# Side-chain changes in a nanobody against a response regulator receiver domain

The starting design is a nanobody that sits across two loop regions of its target, a response regulator receiver domain-containing protein from Epilithonimonas, and along that protein's C-terminal tail. All structures and binding effects here are computed, not measured, and may be mistaken.

Target sequence: MSKKAILIFDINPSFRELLEVIFLESAYRVVLSDSSQDAVQQIDFHRPYVVLINTWLSGDNAFKIMHHIRQDLYFNNIPVILLGTNFNLAAIKNEVGADDYILQPLDIDELEYKMDRYSYEITI

Starting nanobody: QVQLVESGGGSVQAGGSLRLSCAASGKISGIFARGWFRQAPGKEREGVAALIIYRRDTYYADSVKGRFTVSLDNAKNTVYLQMNSLKPEDTALYYCAAATKRTREILPLEEYDYWGQGTQVTVSA

Here is the predicted structure of the unmutated complex.
Amino acid sequence: MSKKAILIFDINPSFRELLEVIFLESAYRVVLSDSSQDAVQQIDFHRPYVVLINTWLSGDNAFKIMHHIRQDLYFNNIPVILLGTNFNLAAIKNEVGADDYILQPLDIDELEYKMDRYSYEITI
Amino acid sequence: QVQLVESGGGSVQAGGSLRLSCAASGKISGIFARGWFRQAPGKEREGVAALIIYRRDTYYADSVKGRFTVSLDNAKNTVYLQMNSLKPEDTALYYCAAATKRTREILPLEEYDYWGQGTQVTVSA
């Protein structure tokens, strides 16, 4: 079976290394991007099942990416999970229109559970 | 509100092909899935094929697998149903539909919020 693509917007190199190890033998193929530019084009290229956005990049980073995604006629319904350390992350999730959030420090079981929740197979 | 308009129906002999079109207009930015349904006289409406917009995954009823293909043209906001190797049993009024919420099952009628008017397909022996 081909792996399910997960696209992550994050600039932290240590996080990239951690995720590559965690998902090496999983059902997921993790793609990391350190740029919010042309987010919809990156989504179109990688065709991810779920998008993760780390709110550490800048104050407006998550809003910009979410705005472009939710305005896109094609990808506006893609599941999005926010990552971050901000105590207000639940409120930020609601404000930007993300589907879920995960507080850091990262709980690997929570991450896998939520990725599975949004990457389920659709039946007829 | 979403408006859906089917076209491309008609009459063909068994073994023939038709391509149906479903143009969408209005507030289309919330659509999760586009589906095709059909209703033969005296029968209940049934799901035929569907497409998940953001992944372009396609799904087919067993009765049409290998003969029908659904596709999407983003530039025209139009979904197509290519129907090949048509049989008299495929005679029906064909409807396109749009679903605005994620779902685990894609061919049940109740998952779809918006419907077109239908286009007739008639396949003669």
């Amino acid at each position: 079976m081909s792996k399910k693509a997960i696209l992550i917007f994050d600039i932290n190199p240590s996080f990239r290394e951690l995720l590559e190890v965690i998902f090496l033998e999983s059902a997921y193929r993790v793609v990391l991007s350190d740029s919010s530019q042309d987010a919809v084009q990156q989504i179109d290229f990688h065709r991810p099942y779920v998008v993760l956005i780390n709110t550490w990049l800048s104050g407006d980073n998550a809003f910009k990416i979410m705005h472009h995604i939710r305005q896109d006629l094609y990808f506006n319904n893609i599941p999005v999970i926010l990552l971050g350390t901000n105590f207000n992350l639940a409120a930020i999730k609601n404000e930007v229109g993300a589907d879920d959030y995960i507080l850091q420090p990262l709980d690997i079981d929570e991450l896998e559970y939520k990725m599975d929740r949004y990457s389920y197979e659709i039946t007829i | 509100q979403v408006q859906l308009v089917e076209s491309g129906g008609g009459s063909v002999q068994a073994g023939g092909s038709l391509r149906l079109s479903c143009a969408a207009s209005g507030k289309i930015s919330g659509i999760f899935a586009r589906g095709w349904f059909r209703q033969a006289p005296g029968k209940e409406r049934e799901g035929v094929a569907a497409l998940i917009i953001y992944r372009r995954d396609t799904y087919y009823a067993d009765s049409v697998k290998g003969r029908f293909t659904v596709s999407l043209d983003n530039a025209k906001n139009t979904v197509y149903l290519q129907m090949n190797s048509l049989k008299p049993e495929d005679t029906a009024l064909y409807y396109c539909a749009a679903a605005t919420k994620r779902t685990r099952e894609i061919l049940p009628l109740e998952e779809y919020d918006y419907w077109g008017q239908g286009t007739q397909v008639t396949v003669s022996a």

Residues are numbered sequentially along each chain, without an antibody numbering scheme. The binder's CDR1 loop lies beside target Leu73, Asn76 and Asn77. CDR2 covers target Arg47, Tyr49, Tyr74 and their neighbours, and also reaches the tail. CDR3 extends from target Asp99 to the tail residues Tyr120 through Ile124. Each mutant is made from, and compared with, the best design so far.

## Leucine 107 to phenylalanine

The leucine 107 to phenylalanine mutant is predicted to be affinity-neutral. This CDR3 residue rests against target Ile124 before and after the change. Either hydrophobic side chain apparently serves, and the starting design is kept.

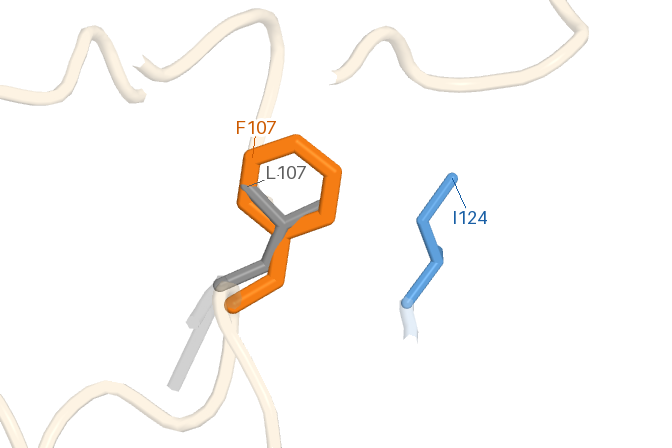
Leucine 107 to phenylalanine beside target Ile124, with the old side chain gray, the new one orange and the target blue. Only one of the repeated predictions is pictured each time, with dashes for its possible hydrogen bonds; the discussion ignores those that don't recur across predictions.

## Tyrosine 54 to phenylalanine

Once tyrosine 54 becomes phenylalanine, affinity is expected to be about the same. Both rings at this CDR2 position lie against target Phe75, Ile78 and Pro79. That patch is nonpolar, which probably explains why the hydroxyl is dispensable. Tyrosine stays.

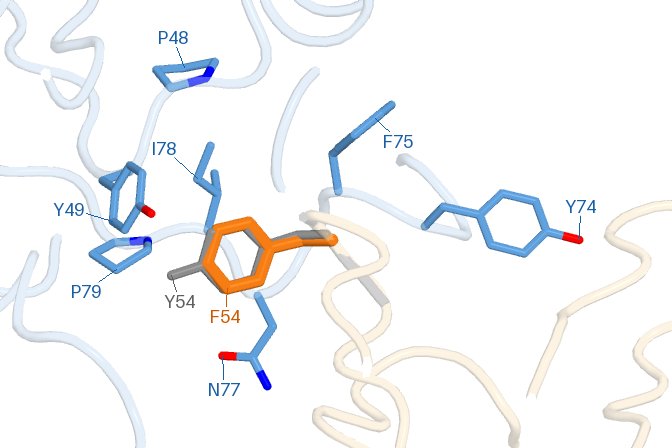
Tyrosine 54 to phenylalanine, with target Tyr49, Phe75, Ile78 and Pro79.

## Glycine 30 to phenylalanine and glutamate 105 to aspartate

With glycine 30 changed to phenylalanine and glutamate 105 to aspartate, the modelled grip on the target is far looser. No reliable pose emerges, and the pair is discarded. In the starting design, the backbone of CDR1 Gly30 hydrogen-bonds to target Asn77, while CDR3 Glu105 only grazes the tail. A large ring may crowd that close backbone approach, but the two changes cannot be separated.

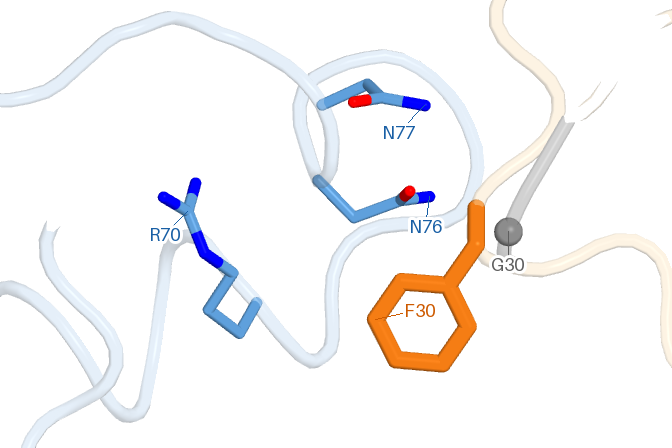
Glycine 30 to phenylalanine, with target Arg70, Asn76 and Asn77.

## Tyrosine 54 to leucine and isoleucine 106 to proline

After tyrosine 54 to leucine and isoleucine 106 to proline, the predicted interface is much less stable. This mutant also lacks a dependable pose and is dropped. Leucine removes the ring from the nonpolar patch. In CDR3, Ile106 had contacted target Ile122 and Ile124 and paired its backbone with that of target Thr123. Proline has no amide hydrogen and restricts the backbone, so it could disrupt this pairing. Either change, or both, may be responsible.

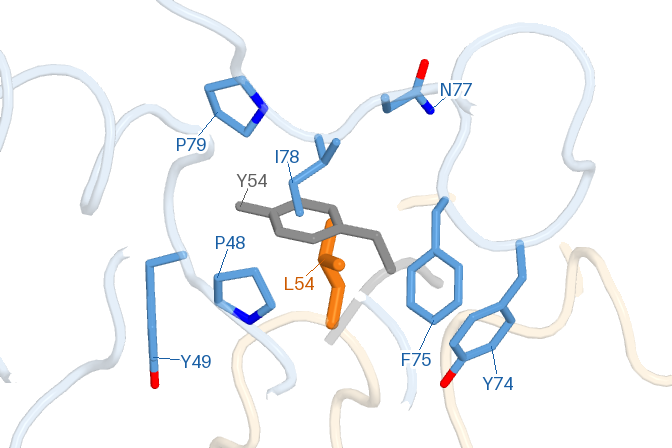
Tyrosine 54 to leucine, with target Tyr49, Phe75, Ile78 and Pro79.

## Threonine 103 to asparagine

The computed affinity of the threonine 103 to asparagine mutant is essentially maintained. Both residues at this CDR3 position merely brush target Tyr120 and Ile122, so the exchange of small polar groups seems to matter little. Binder Phe32 loses its contact with target Ile122 at no evident cost. The change is not retained.

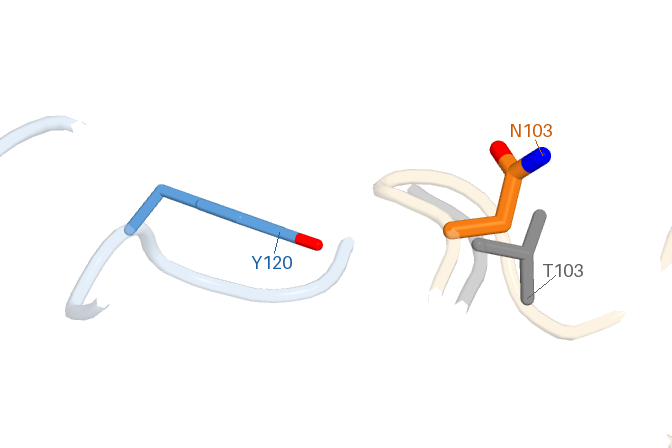
Threonine 103 to asparagine beside target Tyr120.

## Arginine 102 to phenylalanine

According to the prediction, the arginine 102 to phenylalanine mutant binds far worse than the best design so far. Arg102, in CDR3, forms a salt bridge with target Asp99, hydrogen-bonds to the backbone of target Asn77 and lies against target Pro79. Phenylalanine offers neither the charge nor the hydrogen-bond donors, and no trustworthy pose is found. Those polar interactions appear to outweigh any repulsion from nearby target Arg70, and arginine stays.

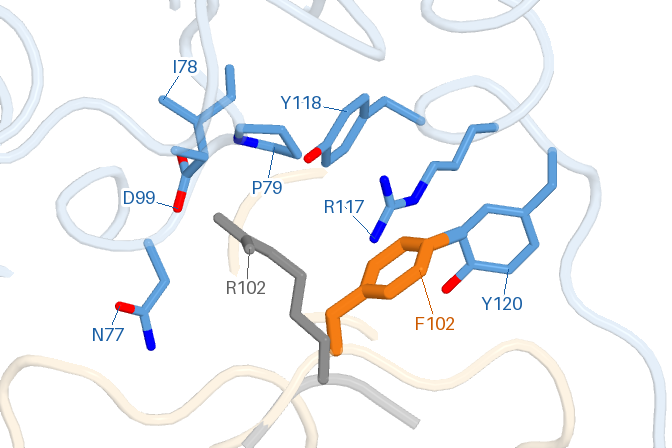
Arginine 102 to phenylalanine, with target Asn77, Pro79 and Asp99.

## Phenylalanine 32 to tyrosine

The phenylalanine 32 to tyrosine mutant is classed as neutral for predicted affinity. The CDR1 ring trades contact with target Ile122 for contact with target Asn77, a plausible partner for a more polar ring. Binder Tyr54 also gains a hydrogen bond to the backbone of target Tyr49. With no net benefit, phenylalanine is kept.

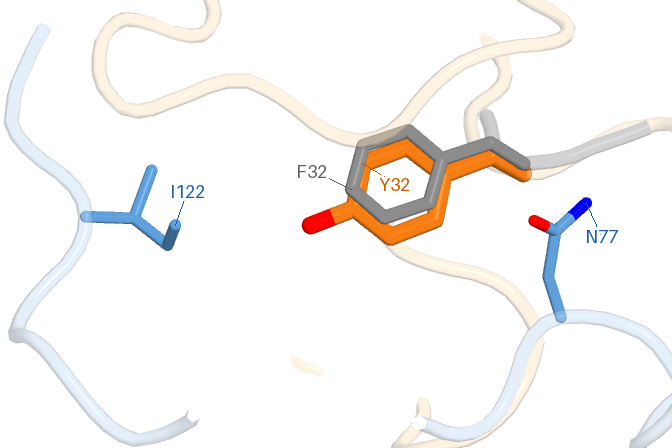
Phenylalanine 32 to tyrosine, with target Asn77 and Ile122.

## Serine 29 to tyrosine

With serine 29 changed to tyrosine, expected affinity is little altered. This CDR1 position gives up a backbone hydrogen bond to target Asn76 and instead lays its ring against target Gln71, Asp72 and Leu73. The gain and loss may cancel, and serine remains.

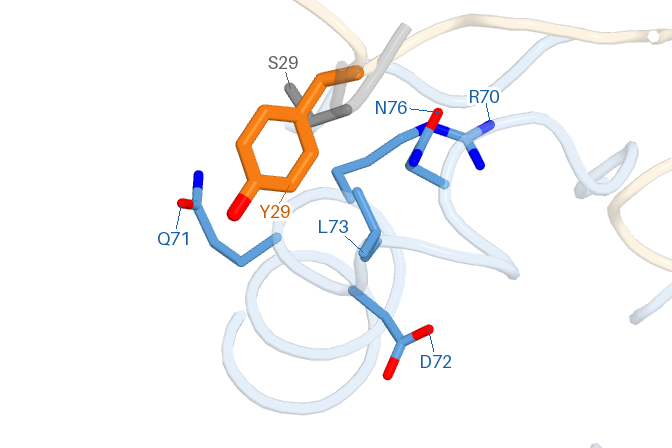
Serine 29 to tyrosine, with target Gln71, Asp72, Leu73 and Asn76.

## Tyrosine 59 to leucine

The tyrosine 59 to leucine mutant's modelled grip is neither appreciably tighter nor looser. In CDR2, tyrosine covers target Ile122 and Ile124, whereas leucine covers Thr123 and Ile124. Binder Ile106 loses contact with target Ile124, and the framework's Asn74 gains a hydrogen bond to target Tyr74. The tail seems to accept either kind of hydrophobic cover, and the change is not adopted.

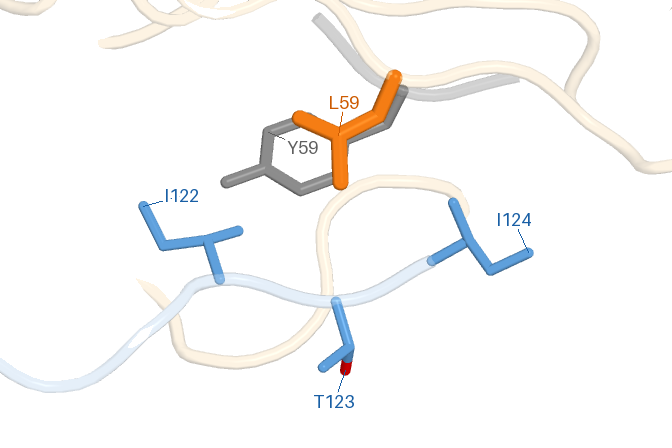
Tyrosine 59 to leucine, with target Ile122, Thr123 and Ile124.

## Arginine 102 to tyrosine

The interface after arginine 102 to tyrosine is predicted to be far less stable. As with phenylalanine, no convincing pose results. Tyrosine can donate a hydrogen bond but cannot replace the salt bridge to target Asp99, which suggests that this site needs arginine's charge, its flexible reach, or both. The starting design remains the best so far.

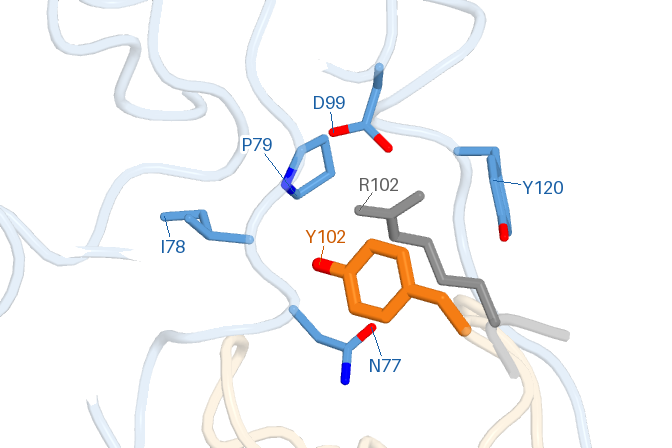
Arginine 102 to tyrosine, with the mutant laid onto the earlier design's pose near target Asn77, Pro79 and Asp99.

## Isoleucine 52 to valine

The isoleucine 52 to valine mutant's predicted affinity increases, making it the best design so far. Valine is one carbon smaller and preserves this CDR2 position's contact with target Ile122, while binder Tyr54 gains a hydrogen bond to the backbone of target Tyr49. The smaller residue may let the loop settle more comfortably. The new bond is an incomplete explanation, since it also appears with tyrosine at binder position 32 and brings no benefit there.

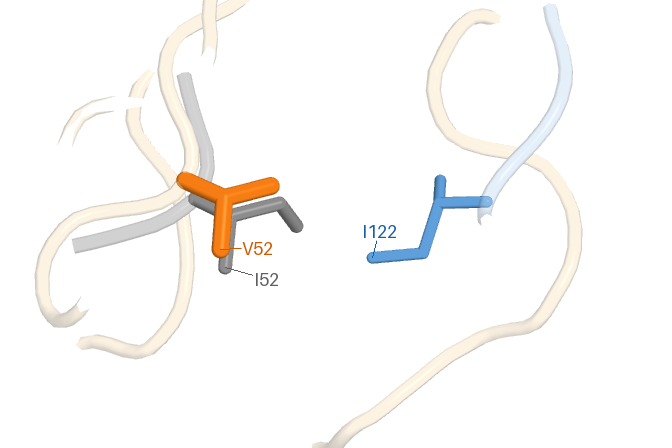
Isoleucine 52 to valine beside target Ile122.

## Threonine 103 to isoleucine

By prediction, the threonine 103 to isoleucine mutant binds much like the best design so far. Where threonine only skims the tail, isoleucine's backbone forms a hydrogen bond to target Tyr120. An added bond need not bring a net gain, and threonine is kept.

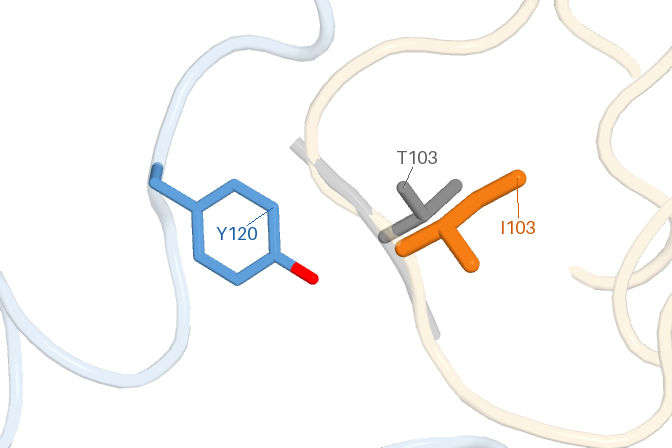
Threonine 103 to isoleucine beside target Tyr120.

## Glycine 30 to asparagine and threonine 100 to histidine

The mutant combining glycine 30 to asparagine with threonine 100 to histidine is predicted to be affinity-reducing. Asn30 retains only marginal contact with target Asn77 in place of glycine's backbone hydrogen bond. In CDR3, Thr100 had grazed the same target residue, but His100 makes no consistent contact.

The binder shifts, and CDR1 loses interactions with target Leu73, Asn76 and Asn77. New contacts with target Tyr120, Ile122 and the Leu73 backbone evidently do not compensate. Larger side chains may fit poorly around target Asn77, though neither change is tested alone. Both are discarded.

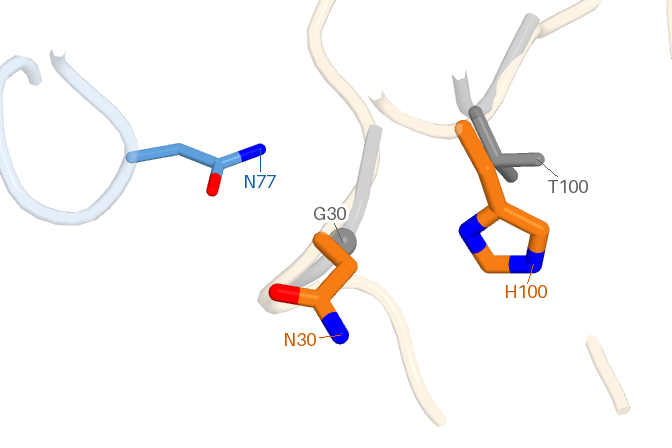
Glycine 30 to asparagine and threonine 100 to histidine near target Asn77, with the old binder laid onto the new pose.

## Isoleucine 31 to methionine and glutamate 105 to tyrosine

Once isoleucine 31 becomes methionine and glutamate 105 becomes tyrosine, affinity is expected to be higher. Both changes are carried forward. As before, CDR1 position 31 makes only slight contact with target Asn77, and position 105 with the tail.

The clearer differences lie elsewhere. Binder Arg55 gains a hydrogen bond to the backbone of target Tyr120 and contact with Ile122, and binder Arg56 settles against target Tyr74. Meanwhile, binder Ile28, Phe32 and Tyr54 lose interactions with target Leu73, Asn77 and the Tyr49 backbone, respectively. The benefit may be indirect and cannot be assigned to either change.

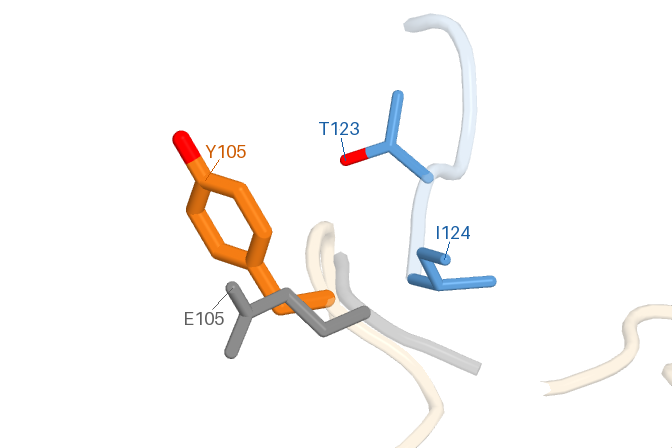
Glutamate 105 to tyrosine, with target Thr123 and Ile124.

## Tyrosine 105 to arginine

The tyrosine 105 to arginine mutant's computed grip is tighter, and it becomes the best design so far. Tyrosine hardly reaches the tail, whereas arginine hydrogen-bonds to the backbone of target Ile124. A long, positively charged donor plausibly suits the exposed oxygens at the end of the chain shown. Binder Phe32 also regains contact with target Asn77, and the backbone of binder Thr100 forms a hydrogen bond to it.

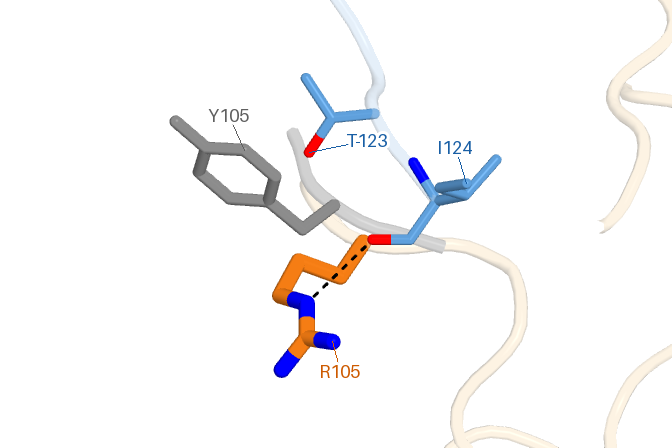
Tyrosine 105 to arginine, with target Thr123 and Ile124.

## Phenylalanine 32 to leucine and arginine 102 to tyrosine

After phenylalanine 32 to leucine and arginine 102 to tyrosine, the modelled interface is far less stable. No reliable pose remains, and the pair is rejected. Phe32 had touched target Asn77 and Ile122, while Arg102 had bonded to target Asn77 and Asp99. Tyrosine at position 102 is severely damaging by itself in the starting design, so it probably suffices here, leaving the effect of leucine unknown.

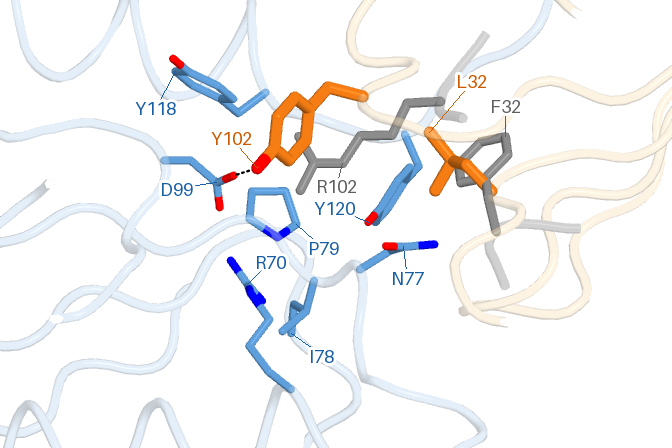
Arginine 102 to tyrosine and phenylalanine 32 to leucine, with target Asn77, Pro79 and Asp99.

## Serine 29 to leucine

The serine 29 to leucine mutant's predicted affinity holds roughly steady. Serine by now makes only glancing contact with target Asn76, while leucine rests against target Gln71 and Asn76. As with tyrosine, extra bulk on this largely polar surface seems to earn little, so serine stays.

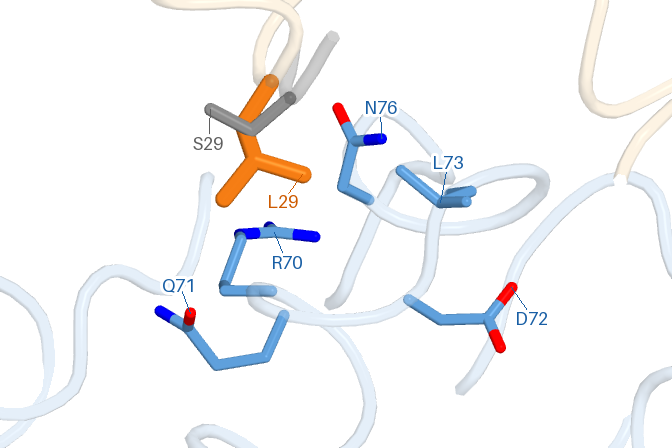
Serine 29 to leucine, with target Gln71 and Asn76.

## Threonine 103 to isoleucine, with Met31 and Arg105 present

According to the prediction, the threonine 103 to isoleucine mutant now binds worse than the best design so far, and it is discarded. Isoleucine again replaces a light touch on the tail with a backbone hydrogen bond to target Tyr120, so the contacts do not explain the loss. A change that is neutral in one sequence can be costly in a closely related one.

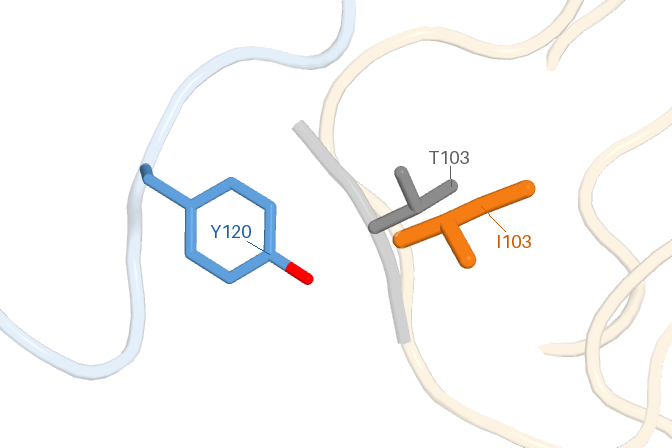
Threonine 103 to isoleucine beside target Tyr120.

## The final design and the target's preferences

The best design overall carries isoleucine 31 to methionine, isoleucine 52 to valine and glutamate 105 to arginine, the last reached by way of tyrosine. It is predicted to bind far better than the starting design, with a confidently modelled interface.

Final nanobody: QVQLVESGGGSVQAGGSLRLSCAASGKISGMFARGWFRQAPGKEREGVAALVIYRRDTYYADSVKGRFTVSLDNAKNTVYLQMNSLKPEDTALYYCAAATKRTRRILPLEEYDYWGQGTQVTVSA

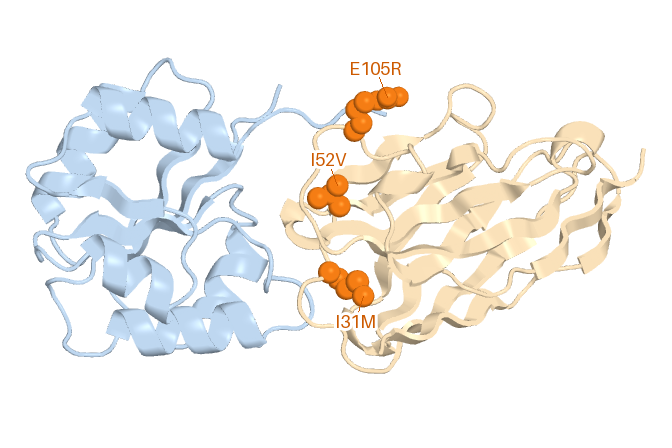
The final complex, with the target pale blue, the binder pale orange and the side chains that differ from the start as orange spheres.

The predictions favor arginine at binder position 102, where it links target Asp99 and Asn77. They also favor a ring at binder position 54, either tyrosine or phenylalanine, over target Phe75, Ile78 and Pro79. Nearby in the final model, binder Ile53, Leu72 and Asn74 surround target Tyr74, and binder Arg56 forms a salt bridge with target Asp44, although these positions are untested.

Along the target's tail, the predictions favor hydrophobic cover for Ile122 and Ile124 from binder positions 52, 59, 106 and 107, with valine preferred to isoleucine at 52. The backbones of binder Arg104 and Ile106 pair with target Thr123, and arginine at binder position 105 secures the chain end.

The clearest thing to avoid is an aromatic residue at binder position 102. Replacing the binder's Gly30, or placing leucine at 54 or proline at 106, also looks risky, though that evidence comes only from paired changes. Extra bulk at binder positions 29 and 107 brings no predicted gain, and position 103 is best left small and polar.